Biochemist: How does an antibody grip a site where charged side chains sit beside hydrophobic ones and exposed backbone needs hydrogen-bond partners? The target is thiazole synthase from Cyanobacteriota, possibly just one domain of it.

Target sequence: MTSSASTVQIQVNGEPHTCSAPITLPQLLEQLGFNPRLVAVEYNGEILHRQFWPQTHIQGGDRLEVVTIVGGG

Starting antibody Fv, numbered sequentially along each chain: VH: QVQLVQSGAEVKKPGSSVKVSCKASGGNFRYYAIHWVRQAPGQGLEWIGRILPYLDKTNYNQKFKGRATITADKSTSTAYMELSSLRSEDTAVYYCARINSRKRGTLDYWGQGTLVTVSS VL: QIQLTQSPSSLSASVGDRVTITCSASSSVSNIYWYQQKPGKAPKAWIYYTSNLASGVPSRFSGSGSGTDYTLTISSLQPEDFATYYCQQYDYSPYTFGGGTKVEIK

Computed backbone of the complex, before any changes:
Amino acid sequence: MTSSASTVQIQVNGEPHTCSAPITLPQLLEQLGFNPRLVAVEYNGEILHRQFWPQTHIQGGDRLEVVTIVGGG
Amino acid sequence: QVQLVQSGAEVKKPGSSVKVSCKASGGNFRYYAIHWVRQAPGQGLEWIGRILPYLDKTNYNQKFKGRATITADKSTSTAYMELSSLRSEDTAVYYCARINSRKRGTLDYWGQGTLVTVSS
Amino acid sequence: QIQLTQSPSSLSASVGDRVTITCSASSSVSNIYWYQQKPGKAPKAWIYYTSNLASGVPSRFSGSGSGTDYTLTISSLQPEDFATYYCQQYDYSPYTFGGGTKVEIK
């Protein structure tokens, strides 16, 4: 199967970020230093519920807003 | 089938305010960003701002910051855009649009537009 | 903010012609989105993420480009393609649109 190590450019909280695809949303969150249990994610303008994160593969042009949601902020 | 229905046309005096409504149906309103875009007569499209109702999170074009207020009422599935201190150059058709997350946040569902005329 | 300059601002072409519209960004963007608007109507999403056709868009349309230079191409112009086409960048707020390209059929 084609396994291409490719570089994709995305936005996280309004900032450009480059990552190596393939990468899932939980993997990206950990690379960026977020604790996945403590955040909510707006994925391309939609709230993406946590149960769908493992199946969500980050693609070039994706836009993420990551918001801390647990106690105190 | 997502539908966005906007409030009717308005005629306003300079210095006043207008509040345009955008009622959504056929989808889960609170989970999707709603954008506001305007188009002056014979001109192109200009982005005003957006809201994500679930988080009550807004972003504005700096050009309109201080004059534009975007809100959402989750109980009625209605977004609002209020523009204050109106000038003649604010005469435009104002559109609301909902993103389609499967198309990278493309503005895929549009309201019919609301003409706001500011006469001096 | 990023300015998008579309060329030409208007054009007139015959049915069957190949039409190319350009969108140039003042600084690099990752992708361009295209909208079609007919007179008196709201815009419609047409091409997203540079090259993907929105639902119902005929295969005669295509998009390409990278960096600062992007194009929308109609391989064989049809009468129903009379419209104004706008590009949009969605990388940096404010999410600016190009000035539009009006396509008229001769």
């Amino acid at each position: 199967m084609t396994s291409s190590a490719s570089t994709v450019q995305i936005q996280v909280n309004g900032e450009p970020h480059t990552c190596s695809a393939p990468i899932t949303l939980p993997q990206l969150l950990e690379q960026l230093g977020f604790n996945p249990r403590l955040v909510a994610v707006e994925y391309n303008g939609e709230i993406l519920h946590r149960q769908f994160w493992p199946q969500t593969h980050i693609q070039g042009g994706d836009r993420l807003e990551v918001v801390t949601i647990v106690g105190g902020g | 089938q997502v539908q966005l229905v906007q409030s009717g046309a308005e005629v306003k005096k300079p210095g006043s305010s207008v509040k345009v409504s955008c009622k959504a149906s056929g989808g889960n309103f609170r989970y999707y960003a709603i954008h506001w875009v305007r188009q002056a007569p014979g001109q192109g499209l200009e982005w005003i701002g957006r809201i994500l109702p679930y988080l009550d999170k807004t972003n504005y074009n700096q050009k309109f910051k201080g004059r534009a207020t975007i809100t959402a009422d989750k109980s009625t599935s209605t977004a609002y855009m209020e523009l204050s201190s109106l000038r003649s150059e604010d005469t435009a058709v104002y559109y609301c649009a909902r993103i389609n997350s499967r198309k990278r946040g493309t503005l895929d569902y549009w309201g019919q537009g609301t003409l706001v005329t500011v006469s001096s | 903010q990023i300015q998008l300059t579309q060329s030409p601002s208007s054009l007139s072409a015959s049915v069957g012609d190949r039409v190319t519209i350009t969108c140039s960004a003042s600084s690099s963007v990752s992708n361009i989105y295209w909208y079609q608007q007919k007179p008196g109507k709201a815009p419609k999403a047409w091409i997203y993420y540079t090259s993907n056709l929105a639902s119902g868009v005929p295969s005669r349309f295509s998009g390409s480009g990278s960096g600062t230079d992007y194009t929308l191409t109609i391989s064989s112009l049809q009468p129903e393609d009379f419209a104004t086409y706008y590009c949009q960048q969605y990388d940096y707020s404010p999410y600016t649109f190009g000035g539009g390209t009006k396509v008229e059929i001769k």

Structural biologist: It has to match all that chemistry at once. The structures and binding effects here are computed rather than measured, and may be mistaken.

Biochemist: Round one puts aspartate in place of heavy-chain Arg50, which salt-bridges target Glu42, and glutamine in place of light-chain Tyr90, which rests against target Arg63 and bonds to it through its backbone. Is this a worse binder than the starting baseline?

Structural biologist: Yes, it is predicted to bind worse. No reliable pose emerges. Aspartate may repel Glu42, but either replacement could be responsible.

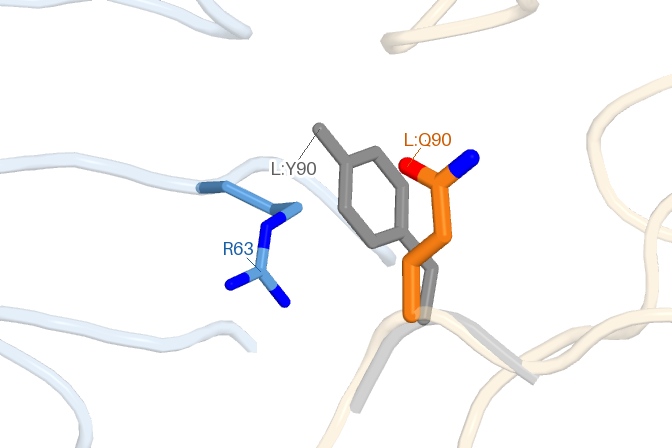
Glutamine (orange) in place of light-chain Tyr90 (gray), overlaid on the earlier pose beside target Arg63 (blue). Each close-up shows one of several predicted models, with close polar atoms joined by dashes; the text counts only contacts that most of the models share.

Biochemist: Next come asparagine in place of light-chain Ser30, which has no steady contact, and tryptophan in place of light-chain Tyr92, which grazes target Gln11 and Pro16. Should this pair be avoided?

Structural biologist: No, it boosts predicted binding and becomes the baseline. Asn30 meets target Gly61, while Trp92 covers target Gln11, Gly14, Glu15 and Pro16. The larger ring plausibly buries more surface, though neither replacement can take the credit alone.

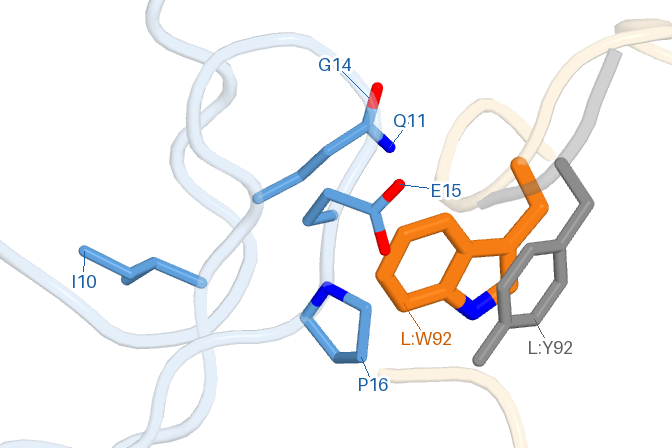
Tryptophan in place of light-chain Tyr92, with target Gln11, Gly14, Glu15 and Pro16.

Biochemist: Heavy-chain Arg104 hydrogen-bonds to target Gln59 and salt-bridges target Asp62. Sort isoleucine in its place: stronger binder, weaker binder or no change.

Structural biologist: Weaker binder, by prediction, with no dependable pose. A side chain branched close to the backbone may fit this loop poorly, but there are no contacts to confirm that.

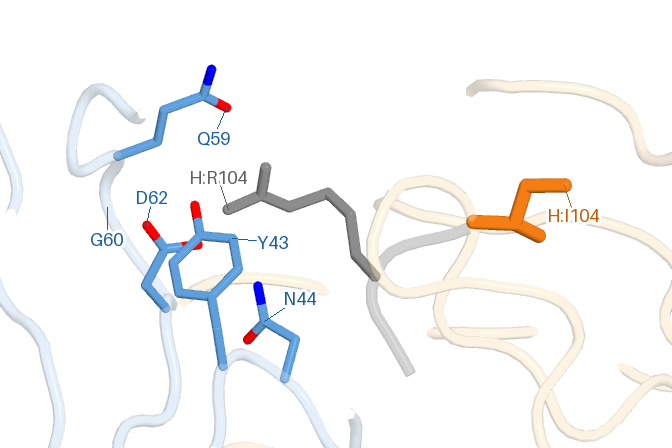
Isoleucine in place of heavy-chain Arg104, overlaid on the earlier pose near target Gln59 and Asp62.

Biochemist: Heavy-chain Ala33 lies against target Gly45, their backbones hydrogen-bonded. Does asparagine in its place give the target a stronger partner?

Structural biologist: No, a weaker one is predicted. Asn33 keeps the backbone bond and adds hydrogen bonds to target Glu42 and Gly45, and light-chain Tyr95 bonds to target Arg63. These gains don't explain the result; perhaps burying a polar amide costs more than the bonds repay.

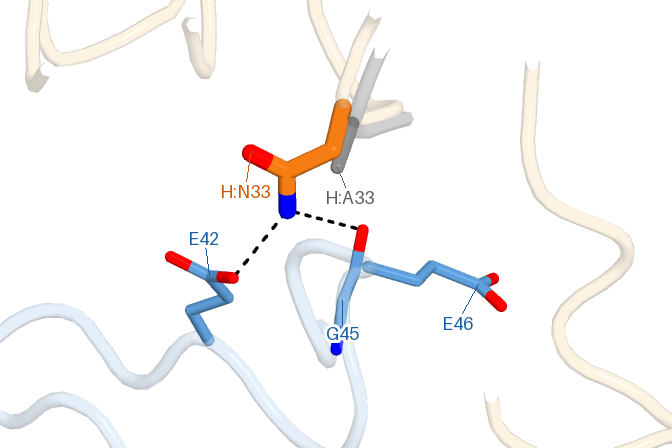
Asparagine in place of heavy-chain Ala33, with target Glu42, Gly45 and Glu46.

Biochemist: Heavy-chain Leu55 touches target Ile47 and Val67. Does phenylalanine in its place strengthen or weaken the complex?

Structural biologist: It strengthens the modelled complex and joins the baseline. The ring keeps those contacts and reaches target Ala40 and Glu42, probably covering the hydrophobic patch more fully. Heavy-chain Ile99 and Arg102 also gain contact with target Glu46, while heavy-chain Arg104 loses its bond to target Gln59.

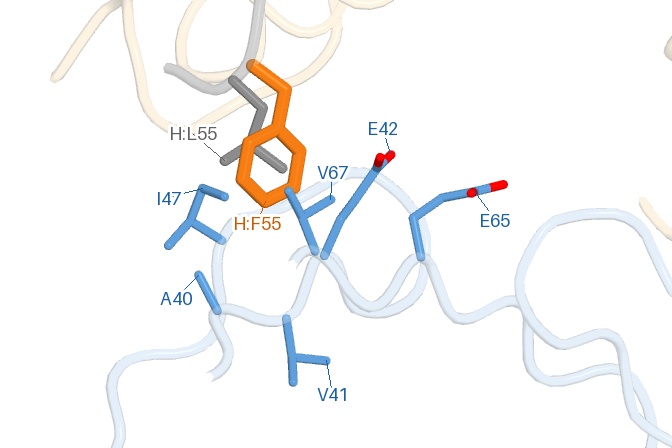
Phenylalanine in place of heavy-chain Leu55, with target Ala40, Glu42, Ile47 and Val67.

Biochemist: Heavy-chain Leu52 sits against target Glu42 and Ile47. What happens to binding with histidine in its place?

Structural biologist: It is predicted to fall sharply, and the antibody cannot be placed with confidence. A polar, rigid ring probably substitutes badly for leucine against Ile47.

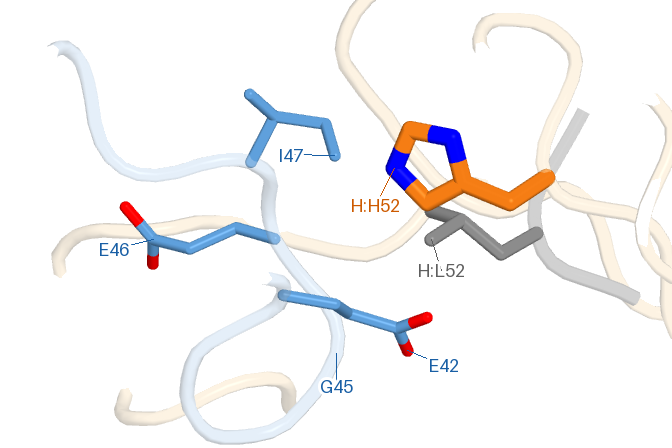
Histidine in place of heavy-chain Leu52, with target Glu42 and Ile47.

Biochemist: This round has isoleucine in place of heavy-chain Tyr54, which touches target Ile47, and serine in place of light-chain Tyr49, which touches target Gln59 and bonds to the target's Gly60 backbone. Is it a worse binder than the baseline?

Structural biologist: Yes, computed binding is worse. Ile54 still meets Ile47, but Ser49 has no lasting contact. Heavy-chain Arg104 switches its hydrogen bond from target Tyr43 to Gln59. Serine may be too short, although the replacements aren't separated here.

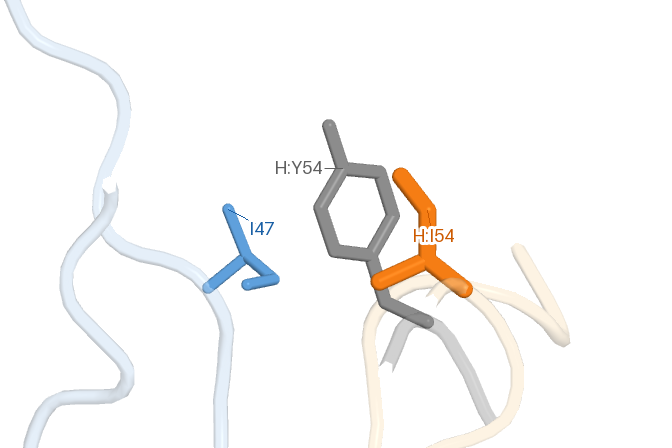
Isoleucine in place of heavy-chain Tyr54, with target Ile47.

Biochemist: Heavy-chain Tyr31 pairs backbones with target Ile47 and leans on it and His49. Heavy-chain Arg104 engages target Tyr43, Gln59 and Asp62. Should threonine in place of Tyr31, together with tyrosine in place of Arg104, be avoided?

Structural biologist: Yes, predicted binding drops steeply, leaving no trustworthy pose. Lost aromatic packing at 31 or crowding at 104 could each contribute.

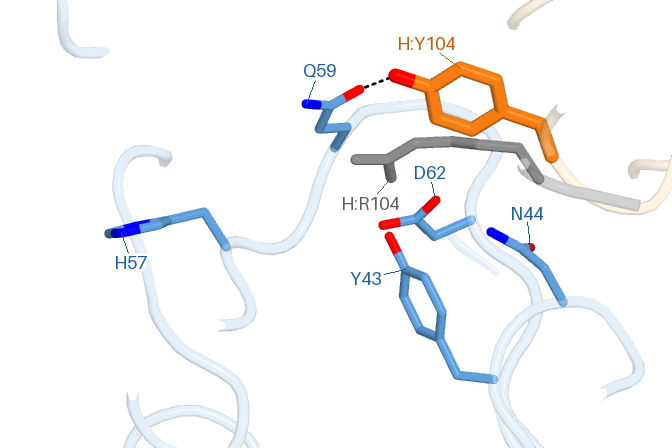
Tyrosine in place of heavy-chain Arg104, with target Tyr43, Gln59 and Asp62.

Biochemist: Starting from those same arginine contacts, how does threonine in place of heavy-chain Arg104 sort: stronger, weaker or unchanged?

Structural biologist: Much weaker, in the prediction. Thr104 holds no steady contact, and hydrogen bonds to target Asn44, Glu46 and Gly60 disappear elsewhere, despite new packing by heavy-chain Arg102. Threonine branches like isoleucine, so it may likewise distort the loop.

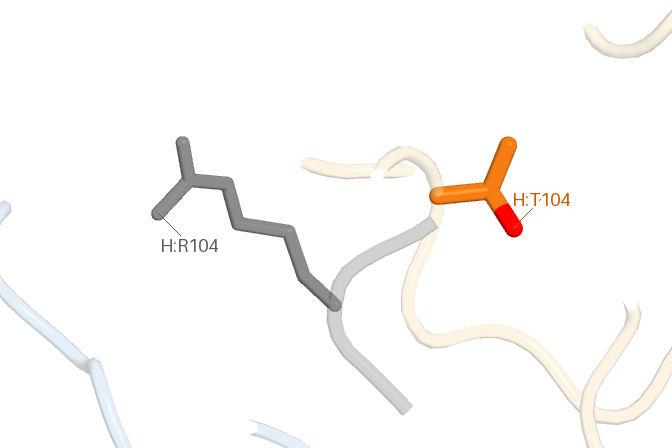
Threonine in place of heavy-chain Arg104, with the old binder overlaid on the new pose and no target residue near enough to draw.

Biochemist: What happens with asparagine in place of heavy-chain Tyr54, the ring that rests on target Ile47?

Structural biologist: Expected binding goes down a long way, and no convincing pose forms. A small polar amide presumably cannot supply the hydrophobic surface that Ile47 favors.

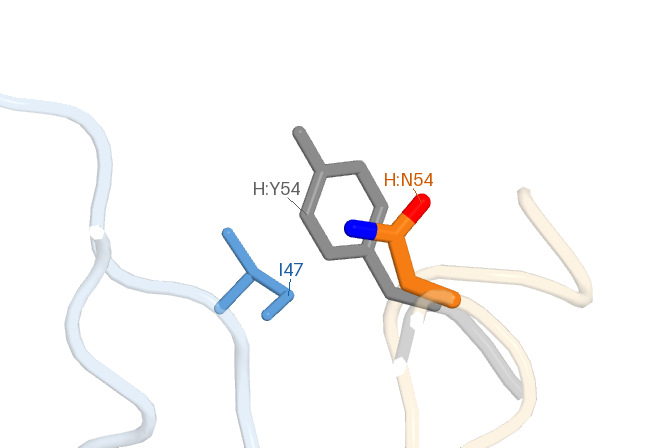
Asparagine in place of heavy-chain Tyr54, with target Ile47.

Biochemist: Does glycine in place of heavy-chain Arg50, the salt-bridge partner of target Glu42, strengthen or weaken the complex?

Structural biologist: It greatly weakens the modelled complex. The pose shifts, Gly50 only brushes target Val70, and other contacts with target Ala40, Glu46 and Glu65 are lost. The salt bridge probably helps position the antibody, which also fits the first round.

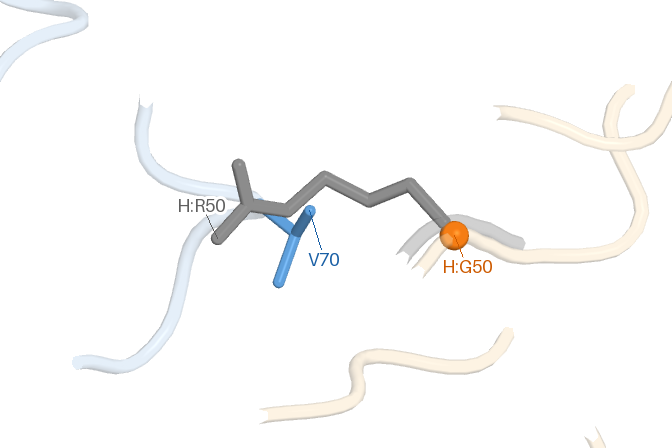
Glycine in place of heavy-chain Arg50, with target Val70 and the old binder overlaid on the new pose.

Biochemist: Light-chain Tyr49 contacts target Gln59 and the Gly60 backbone. Where does binding go with lysine in its place?

Structural biologist: Down, according to the prediction. Lys49 finds no stable partner, and the third heavy-chain binding loop loses contacts with target Asn44, Glu46 and Gln59. A flexible chain seems a poor stand-in for a ring that packs while holding its hydroxyl in position.

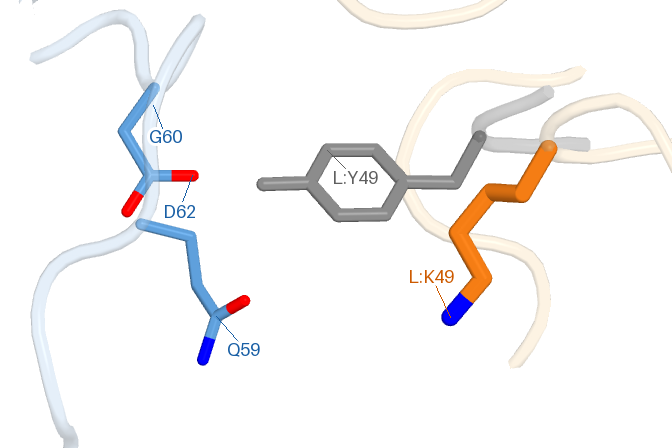
Lysine in place of light-chain Tyr49, with target Gln59, Gly60 and Asp62.

Biochemist: Heavy-chain Arg102 holds target Glu46 by a salt bridge and a backbone hydrogen bond, and touches target Phe52. Is the binder worse with lysine in its place?

Structural biologist: Yes, it is expected to bind worse. Lys102 makes no persistent contact, and heavy-chain Gly105 loses its bond to target Asn44. Charge alone appears insufficient; arginine's reach and flat guanidinium group may matter.

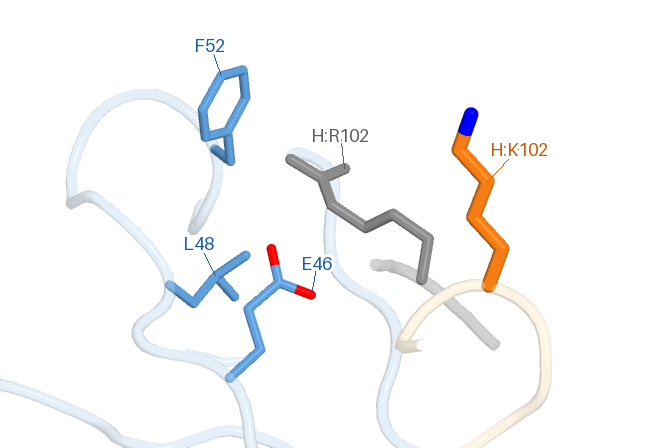
Lysine in place of heavy-chain Arg102, with target Glu46, Leu48 and Phe52.

Biochemist: In the baseline, heavy-chain Gly105 pairs backbones with target Asn44. Should alanine in its place be avoided?

Structural biologist: Yes, computed binding drops. Ala105 touches Asn44 but lacks the hydrogen bond. Even a methyl group may hinder the backbone geometry that bond needs.

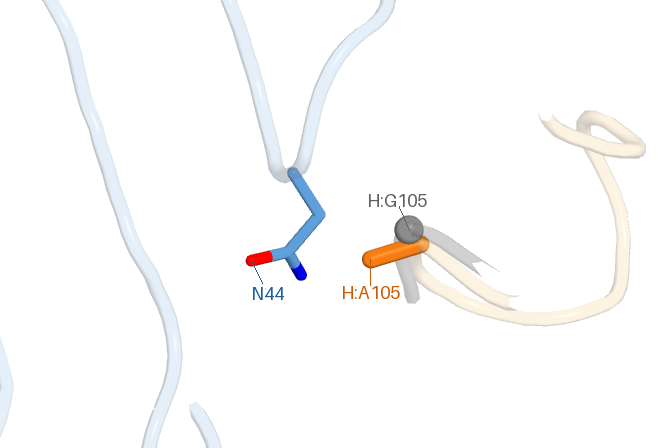
Alanine in place of heavy-chain Gly105, with target Asn44.

Biochemist: Light-chain Asn30 bonds to the target's Gln9 backbone and touches its Gly60 and Gly61; light-chain Tyr49 meets target Gln59 and Gly60. Sort glycine in place of Asn30 plus isoleucine in place of Tyr49: stronger, weaker or unchanged.

Structural biologist: Far weaker, as modelled. Neither new residue keeps hold of the target, and heavy-chain hydrogen bonds to target Tyr43, Asn44 and Glu46 vanish. These light-chain contacts may steady the neighboring heavy-chain loop, but their individual shares are unknown.

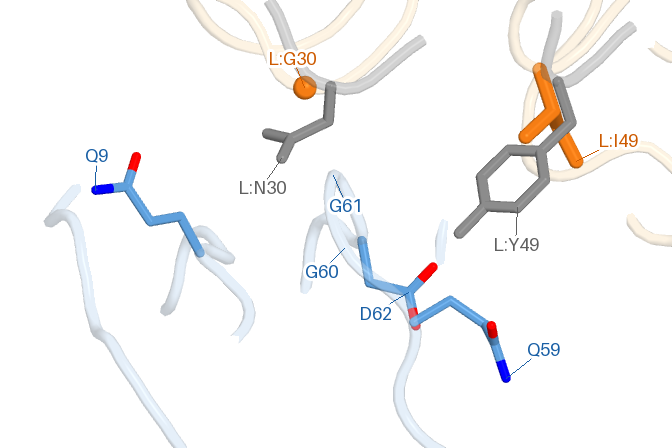
Glycine and isoleucine in place of light-chain Asn30 and Tyr49, with target Gln9, Gln59, Gly60 and Gly61.

Biochemist: Does glycine in place of heavy-chain Arg104, which contacts target Tyr43, Gln59 and Asp62, give the target a stronger partner than the baseline?

Structural biologist: Yes, a far stronger one is predicted, and it becomes the baseline. The Gly104 backbone bonds to target Arg63, heavy-chain Ser101 gains contacts with target Tyr43 and Asn44, and heavy-chain Lys57 salt-bridges target Glu42. Some contacts go, including the backbone bond from heavy-chain Arg102 to target Glu46. Glycine probably lets the loop settle in a way that larger residues prevent, outweighing the lost salt bridge.

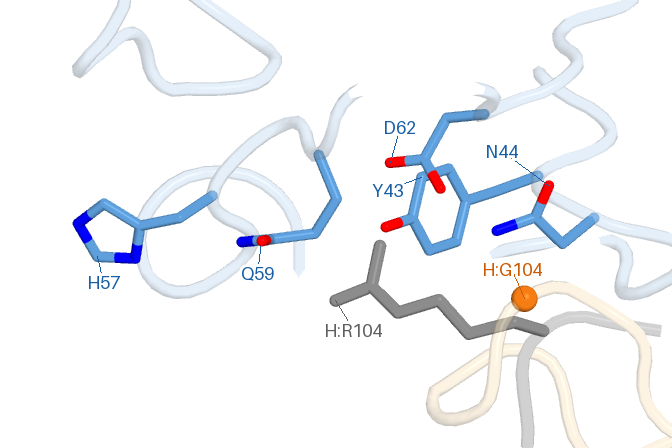
Glycine in place of heavy-chain Arg104, with target Tyr43, Asn44, Gln59 and Asp62.

Biochemist: Which design is best overall?

Structural biologist: That one, with predicted binding far better than the start. It carries light-chain Asn30 and Trp92 with heavy-chain Phe55 and Gly104.

Its sequence: VH: QVQLVQSGAEVKKPGSSVKVSCKASGGNFRYYAIHWVRQAPGQGLEWIGRILPYFDKTNYNQKFKGRATITADKSTSTAYMELSSLRSEDTAVYYCARINSRKGGTLDYWGQGTLVTVSS VL: QIQLTQSPSSLSASVGDRVTITCSASSSVNNIYWYQQKPGKAPKAWIYYTSNLASGVPSRFSGSGSGTDYTLTISSLQPEDFATYYCQQYDWSPYTFGGGTKVEIK

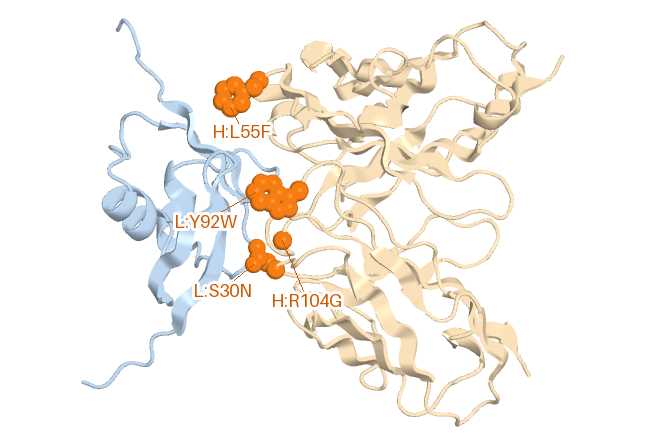
The whole final complex, with the target pale blue, the binder pale orange and side chains that differ from the start as orange spheres.

Biochemist: So what does this target want from a binder?

Structural biologist: The predictions favor backbone pairing from heavy-chain Tyr31 and a small Ala33 to target Ile47 and Gly45. Around Ile47 they favor hydrophobic or aromatic side chains at heavy-chain 52, 54 and 55, with positive heavy-chain Arg50 and Lys57 facing target Glu42 and Glu65. The third heavy-chain loop does best with arginine at 102 and glycine at 104 and 105, while its Ser101 bonds to target Asn44 and Glu46.

On the light-chain side, they favor Tyr49 beside target Gln59 and the pairing of Asn30 with a broad Trp92, keeping Tyr90 against target Arg63. They disfavor polar replacements around Ile47, removing heavy-chain Arg50 or light-chain Tyr49, and branched side chains at heavy-chain 104. Close fit appears to matter more than simply adding hydrogen bonds.